# Reviewing a minibinder against a Legionellaceae FeoC domain protein

The methionine at the very start of the target chain lay within the binding site, beside a helical surface of leucines, a proline and a tryptophan with charged residues at its edges. The target was the transcriptional regulator HTH-type FeoC domain-containing protein from Legionellaceae, possibly a single domain of it. All structures and binding outcomes here were computed, and none was tested by experiment.

Target sequence: MLLQIRDYIGRQGVVSTQQLAREFHLDLPALQPMLDLWVGKGIIRKCQEKANCQSTCFKCRIQSLEYYQYLS

Starting binder: QDIIELFEAIAKKFSPKSRKAFSSLFDIIEDEGFEFSPELYDILREIAEEGDPEKMKQKIIEFIAKLIRENPDDDELLEKFDKNIDIILN

Backbone model:
Amino acid sequence: MLLQIRDYIGRQGVVSTQQLAREFHLDLPALQPMLDLWVGKGIIRKCQEKANCQSTCFKCRIQSLEYYQYLS
Amino acid sequence: QDIIELFEAIAKKFSPKSRKAFSSLFDIIEDEGFEFSPELYDILREIAEEGDPEKMKQKIIEFIAKLIRENPDDDELLEKFDKNIDIILN
């Protein structure tokens, strides 16, 4: 599970937490610690919507999606 | 001691195959000398009390990920954890 999530993000490049939850059939509370693990190891980074990955209007944050980017 | 009782109570909830994988996770933790924060102890108690098998599995993942994050690890150790987690989930 841990390694599969890492490898999946590597293939996608950028994923949302909702995409990961759907792909791996996990609740957000179970998913978040695994993402924090890979962030802590420098494998992925957290993007607050587009402000961190690619800037767009901050008013578009109504979707409440969190994204993670693979750092190779 | 209380940790051992929690592990045994949780192990009884599994099929024989999954129980063996869960016991292997405990052996890895013991061999590495990992310490449990109060948060990790609380998660173990929640697992022991969880009646929904799918929710219980998700809490086990949460426990292991937080344990690894709070303790030193390497690639070999991560592979051992992941192998046993995959058995429990299937």

The 90-residue binder faced the target with helices 4 and 5 and the loop between them. A script chose swaps in the binder, applying each set to the running best.

## 1. Q58F/A65I

In helix 4, binder Q58 lay against target D27 and A30, and binder A65 against target P33. It seems from the model that the Q58F/A65I variant bound about as strongly as the running best, so the start was retained.

F58 added target P29 and I65 stayed on P33. Binder R69 and L78 gained contacts, but E62 and I68 lost theirs, and D73 lost its salt bridge to target K41. Gains and losses may have cancelled.

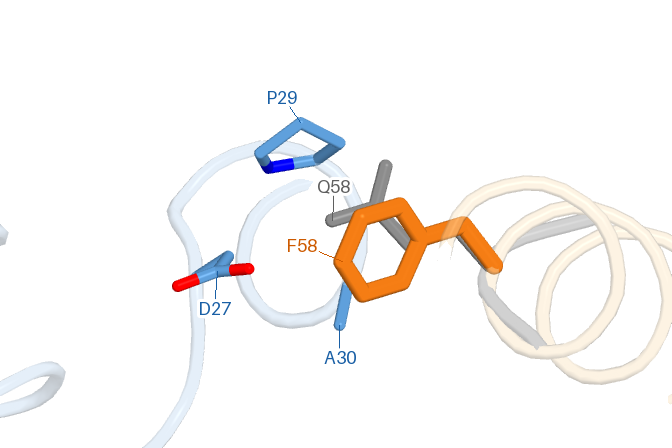
Q58F near target D27, P29 and A30, with the old binder laid onto the new pose, the old side chain gray, the new one orange and target residues blue. Each close-up shows one of several predicted models, with close polar atoms joined by dashes; some don't hold up in repeat predictions, and the text doesn't count them.

## 2. I61V/D82K

Binder I61 rested on target M34, while binder D82, in helix 5, hydrogen-bonded to the backbone of target M1 and L2 and touched L3. I61V/D82K sharply weakened predicted binding and was dropped.

The variant could not be placed reliably. Backbone amides at the start of a helix welcome an acceptor such as aspartate, so a long, positive lysine may have been a poor fit.

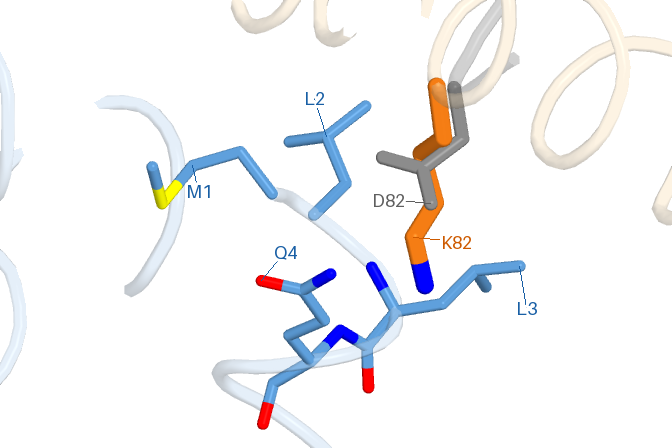
D82K near target M1 to Q4, with the variant laid onto the earlier design's pose.

## 3. Q58I/I61N

Binder Q58 had met target D27 and A30, and binder I61 target M34. For Q58I/I61N, the prediction was that binding worsened, and the start stood.

No dependable pose emerged. Polar asparagine probably suited the target's methionine less than isoleucine had, though the swaps were not separated.

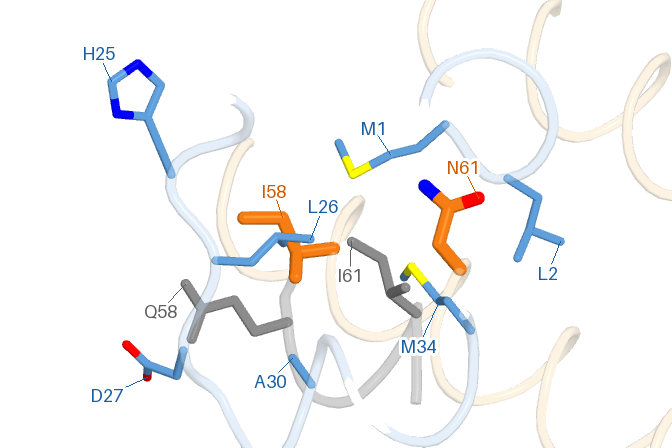
Q58I/I61N with target M1, L2, H25 to D27, A30 and M34.

## 4. I68V/D82F

Binder I68 contacted target L37, and binder D82 held the target's N-terminal backbone. With I68V/D82F, computed binding came out far weaker than for the running best, which stayed.

The pose was uncertain. Phenylalanine brought bulk without a hydrogen-bonding group, and valine shortened a hydrophobic side chain. Either could have hurt.

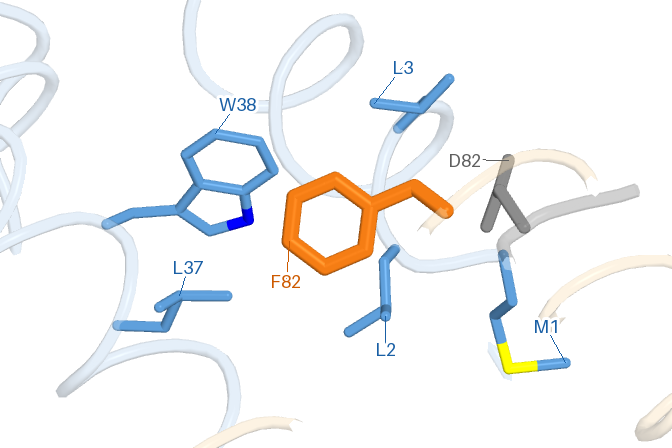
D82F with target M1 to L3, L37 and W38.

## 5. E62R/A65I/L78R/D82G

Binder E62 and A65 touched target P33, L78 touched target W38, and D82 met the target's first residues. Had these swaps been adopted, the target was expected to be held much more weakly, so they were discarded.

No pose was trustworthy. R78 put a positive charge at a hydrophobic spot near target K41, and glycine tends to destabilize helices, both plausible costs.

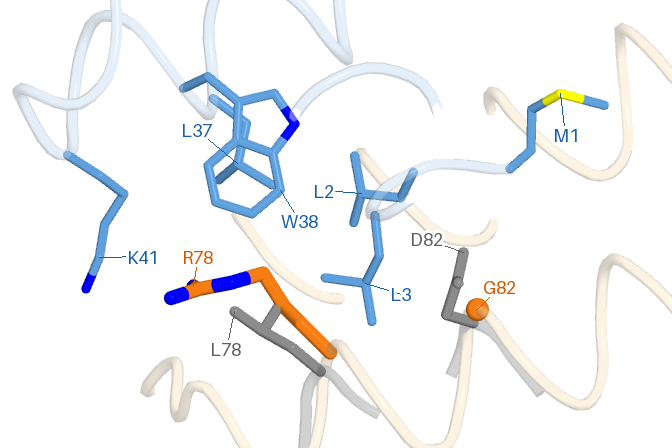
D82G/L78R with target M1 to L3, L37, W38 and K41.

## 6. E62I/D73Y

Binder E62 lay on target P33, and binder D73, in the loop, formed a salt bridge with target K41. The E62I/D73Y variant appeared in the model to bind about as strongly as the start, which remained the running best.

I62 spread across target P29, A30 and P33, while Y73 lay against L37 and K41. Added hydrophobic contact may have offset the lost charge pair.

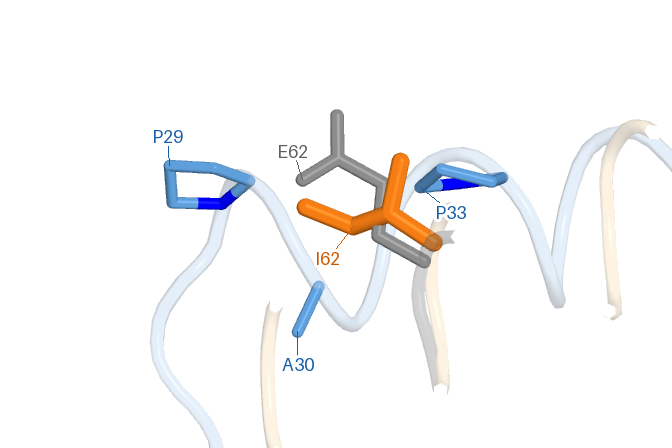
E62I with target P29, A30 and P33.

## 7. E79D/D82E

In helix 5, binder E79 grazed target L3, and binder D82 bonded to the backbone just before it. E79D/D82E greatly reduced predicted binding and was rejected.

The model settled on no clear pose. Both swaps preserved charge, suggesting that reach mattered: glutamate may have been too long for position 82.

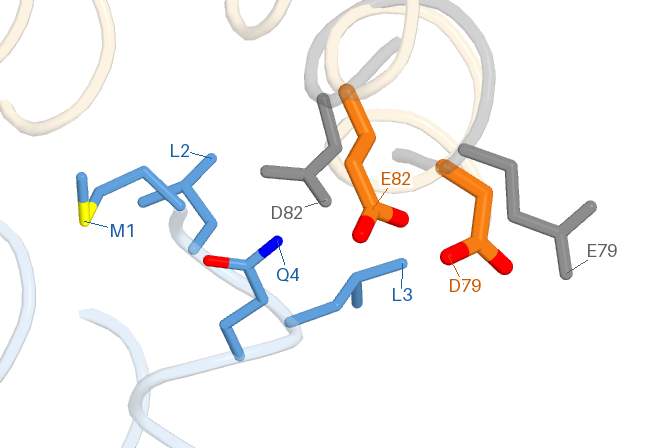
D82E/E79D near target M1 to Q4, with the variant laid onto the earlier design's pose.

## 8. K66E/R69P/L78N/D82E

Binder K66 had no consistent partner, whereas R69 touched target D36, L78 target W38, and D82 the target's N-terminus. The computed consequence of these swaps was far worse binding, and none was kept.

Placement was again unreliable. Besides the longer acid at 82, proline could have disrupted helix 4, and asparagine removed a hydrophobic side chain at 78.

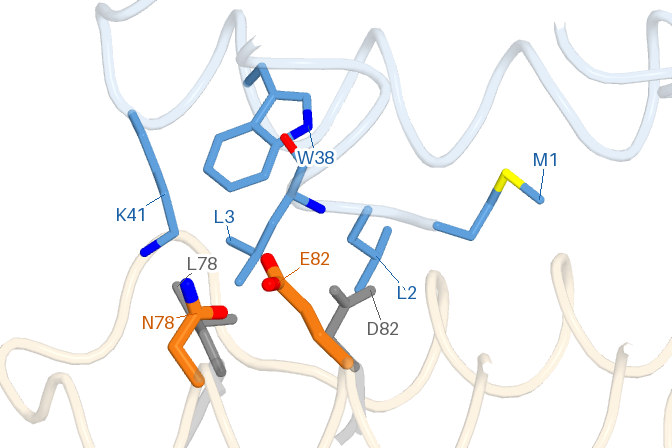
D82E/L78N near target M1 to L3, W38 and K41, with the variant laid onto the earlier design's pose.

## 9. D73Q/D82F/D86N

Binder D73 paired with target K41, and binder D82 and D86 both hydrogen-bonded to the backbone of target M1. With D73Q/D82F/D86N, predicted binding came out much weaker, leaving the start in place.

There was no credible pose to inspect. Three negative charges had gone together, and the ring at 82 may also have crowded the target.

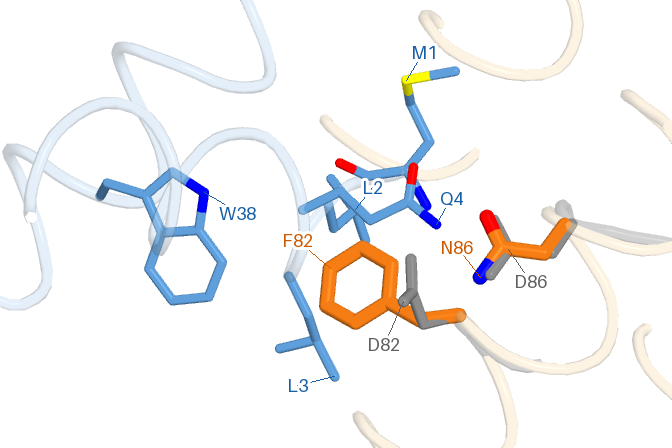
D82F/D86N near target M1 to Q4 and W38, with the variant laid onto the earlier design's pose.

## 10. Q58N/I61F/E62D/L78M

Binder Q58 touched target D27 and A30, I61 target M34, E62 target P33, and L78 target W38. If adopted, this set was expected to hold the target more weakly, and it was left behind.

The pose was unresolved. Shorter side chains at 58 and 62 and a bulkier one at 61 may have spoiled the fit of helix 4.

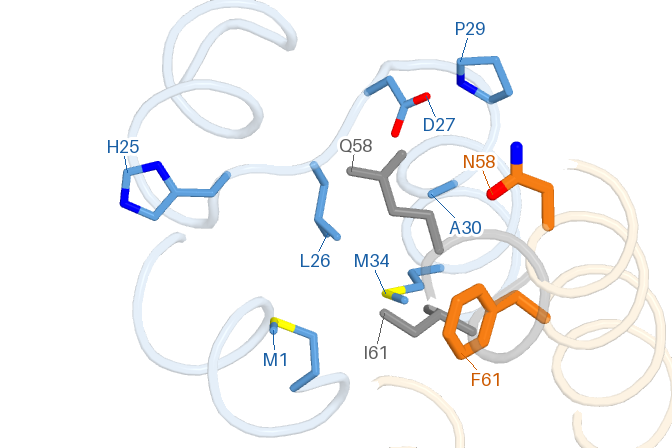
I61F/Q58N with target M1, H25 to D27, P29, A30 and M34.

## 11. Q58W/A65F/D82F/D86M

Binder Q58 and A65 lay along the target from D27 to P33, while binder D82 and D86 bonded to its N-terminal backbone. This variant seemed, by prediction, to bind less strongly than the running best and was dropped.

It had no well-defined pose. Large hydrophobic side chains presumably could not replace the aspartates' hydrogen bonds.

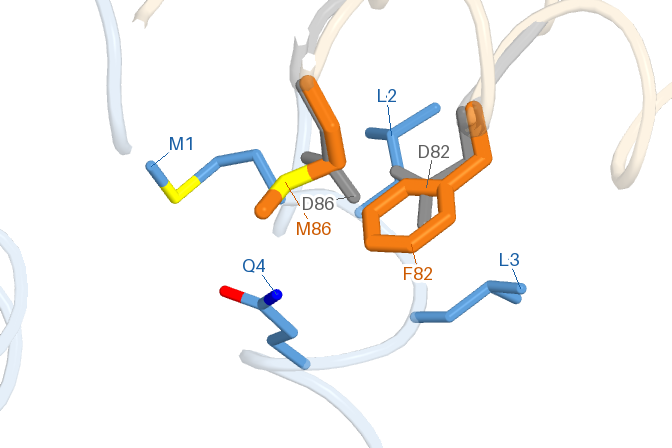
D82F/D86M near target M1 to Q4, with the variant laid onto the earlier design's pose.

## 12. D73E/D82Y

Binder D73 was bridged to target K41, and binder D82 sat against target M1 to L3. D73E/D82Y severely weakened modelled binding, so the start stayed.

The pose was in doubt. Since position 73 kept its charge and had tolerated tyrosine in design 6, bulk at 82 was the likelier cause.

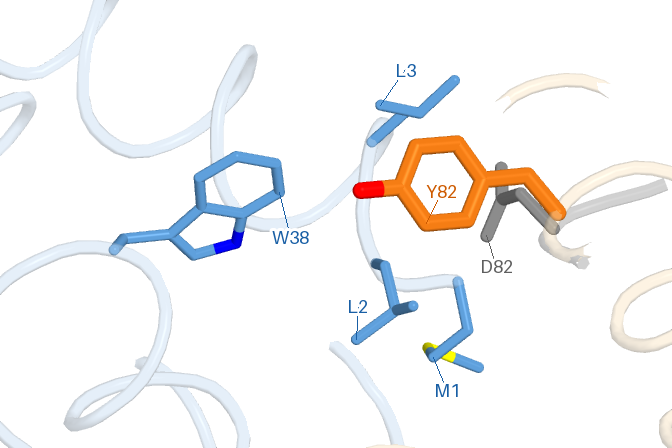
D82Y near target M1 to L3 and W38, with the variant laid onto the earlier design's pose.

## 13. R69Q/D73N/D82S/D86F

Binder R69 touched target D36, D73 paired with target K41, and D82 and D86 bonded to the target's N-terminus. Here the prediction was that binding worsened, and the set was discarded.

No reliable pose identified a cause. Removing both aspartates from the target's N-terminus at once may have cost too much.

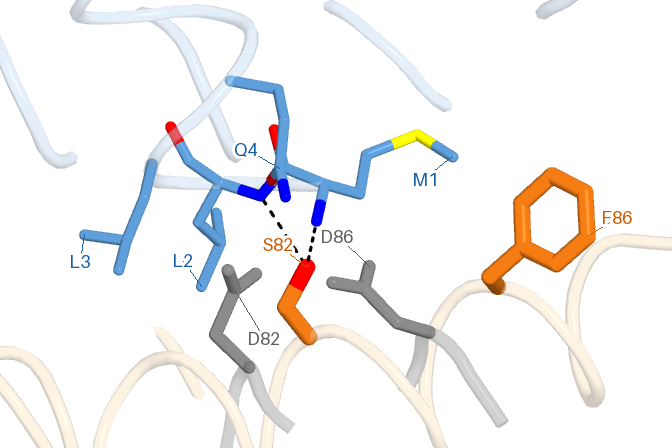
D82S/D86F with target M1 to Q4.

## 14. I68L/P72A

Binder I68 rested on target L37, and P72, in the binder's loop, had no lasting target contact. With I68L/P72A, predicted binding came out stronger, and this became the running best.

L68 only brushed target L2 and L37, and A72 made no steady contact. Binder Q58 gained a hydrogen bond to the backbone of target D27 while leaving A30, and binder E62 moved from target P33 to P29. Binder D75 took over from D73 in the salt bridge to target K41. The benefit may have been indirect, with the loop and helices settling differently.

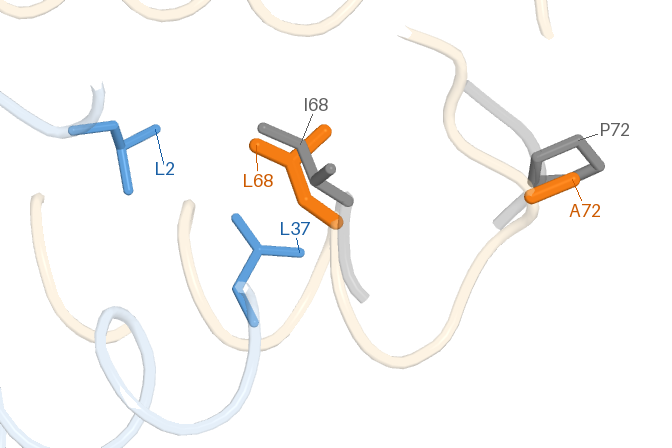
I68L/P72A with target L2 and L37.

## 15. R69L/E76K/L78I/N90Q

Binder R69 by now formed a salt bridge with target D36, and binder L78 touched target W38 and K41. Binder E76 and N90 had no steady partners. With these swaps adopted, the target was expected to be held more tightly, and all were carried forward.

L69 lay against target D36 and L37, and I78 against L37 and K41, while K76 and Q90 stayed clear. Binder I61 gained target L26 and E62 gained A30, though binder L89 left target M1. Hydrophobic cover around target L37 may have outweighed the lost salt bridge, but no swap was isolated.

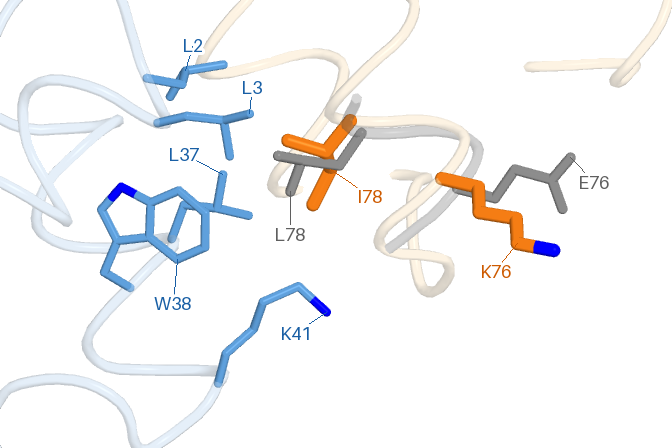
L78I/E76K with target L2, L3, L37, W38 and K41.

## 16. E62R/L68E/I85R

Binder E62 touched target P29 and A30. Binder L68 lightly met target L2 and L37, and I85 target M1 and L2. It seems from the model that E62R/L68E/I85R bound less strongly than the running best, so design 15 stood.

The pose shifted. E68 hydrogen-bonded to the backbone of target M1 and L2, and R85 to that of F24, while R62 only skimmed D27 and A30. Binder Q58 lost its hold on target L26 and D27. The new bonds perhaps failed to repay that loss and the cost of putting charges among hydrophobic residues.

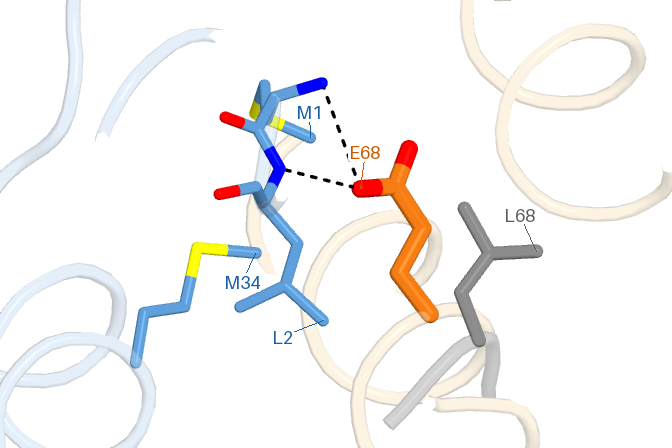
L68E near target M1, L2 and M34, with the old binder laid onto the new pose.

## 17. I28L/D82S/I85L

Binder I28, in helix 2, had no steady target contact. Binder D82 hydrogen-bonded to the backbone of target M1 to L3, and I85 grazed M1 and L2. I28L/D82S/I85L improved predicted binding and became the running best.

S82 touched only target L2, and neither new leucine kept a target contact. Binder L89 regained target M1, while I61 lost L26 and E62 lost A30. These contacts did not explain the gain. Serine's small size may have made it acceptable, and unlike design 13, this binder retained D86 and carried the swaps from designs 14 and 15.

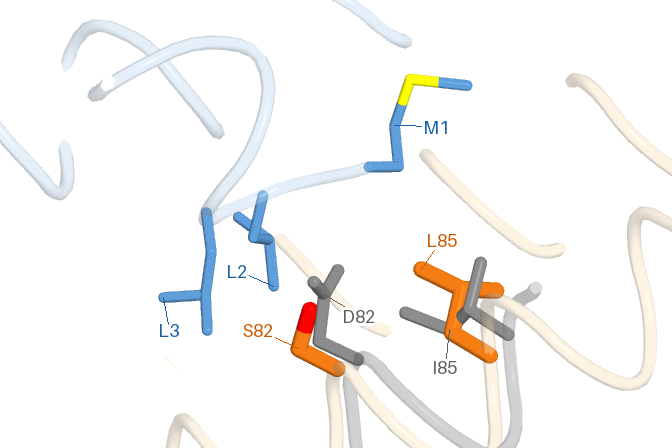
D82S/I85L with target M1 to L3.

## 18. F22L/P53I/N84F/D86N

Binder D86 hydrogen-bonded to the backbone of target M1, whereas binder F22, P53 and N84 had no stable target contacts. The computed consequence of these swaps was worse binding, and they were not kept.

N86 touched target M1 without the hydrogen bond, and the other new residues stayed off the target. The pose moved toward target P29 and P33, and binder Q58 lost its bonds to the backbone of H25 and D27. Losing the charge at 86 may have loosened the N-terminal anchor, although the other swaps could have altered the binder's fold.

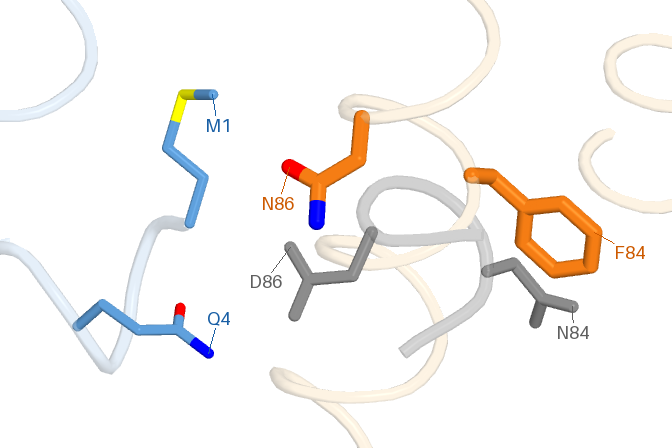
D86N/N84F with target M1 and Q4.

## What the predictions favor

Design 17 was the best overall, with a confidently modelled interface and far better predicted binding than the start. It carried I28L/I68L/R69L/P72A/E76K/L78I/D82S/I85L/N90Q.

Final binder: QDIIELFEAIAKKFSPKSRKAFSSLFDLIEDEGFEFSPELYDILREIAEEGDPEKMKQKIIEFIAKLLLENADDDKLIEKFSKNLDIILQ

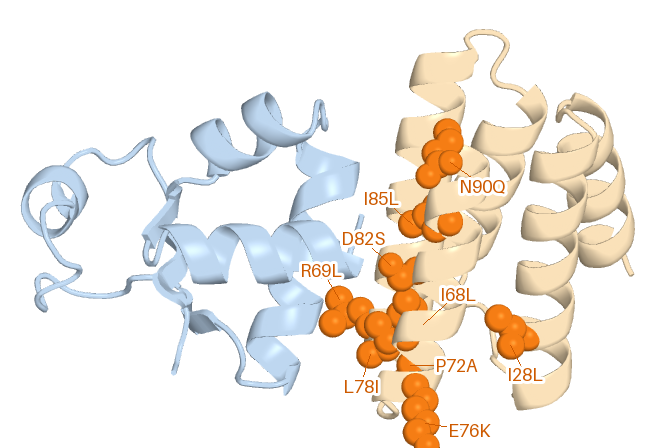
The final complex, with the target pale blue, the binder pale orange and side chains that differ from the start as orange spheres.

The predictions favored a hydrophobic center. Binder I61 and A65 covered target A30, P33 and M34, with K66 also touching P33, while L68, L69 and I78 gathered around target L37. Position 62, beside target P29, accepted glutamate or isoleucine.

Polar contacts framed that center. Binder Q58 hydrogen-bonded to the backbone of target H25 and D27, and binder D75 paired with target K41, which also bonded to the backbone of binder D73. At the target's N-terminus, the models favored aspartate at 86, leucine at 89, and a short polar residue, serine or aspartate, at 82.

Most swaps were tested in groups, so individual blame remained uncertain. Still, the predictions argued against long or aromatic side chains at 82, replacing I61 or D86, and putting charged or polar residues at 68 or 78.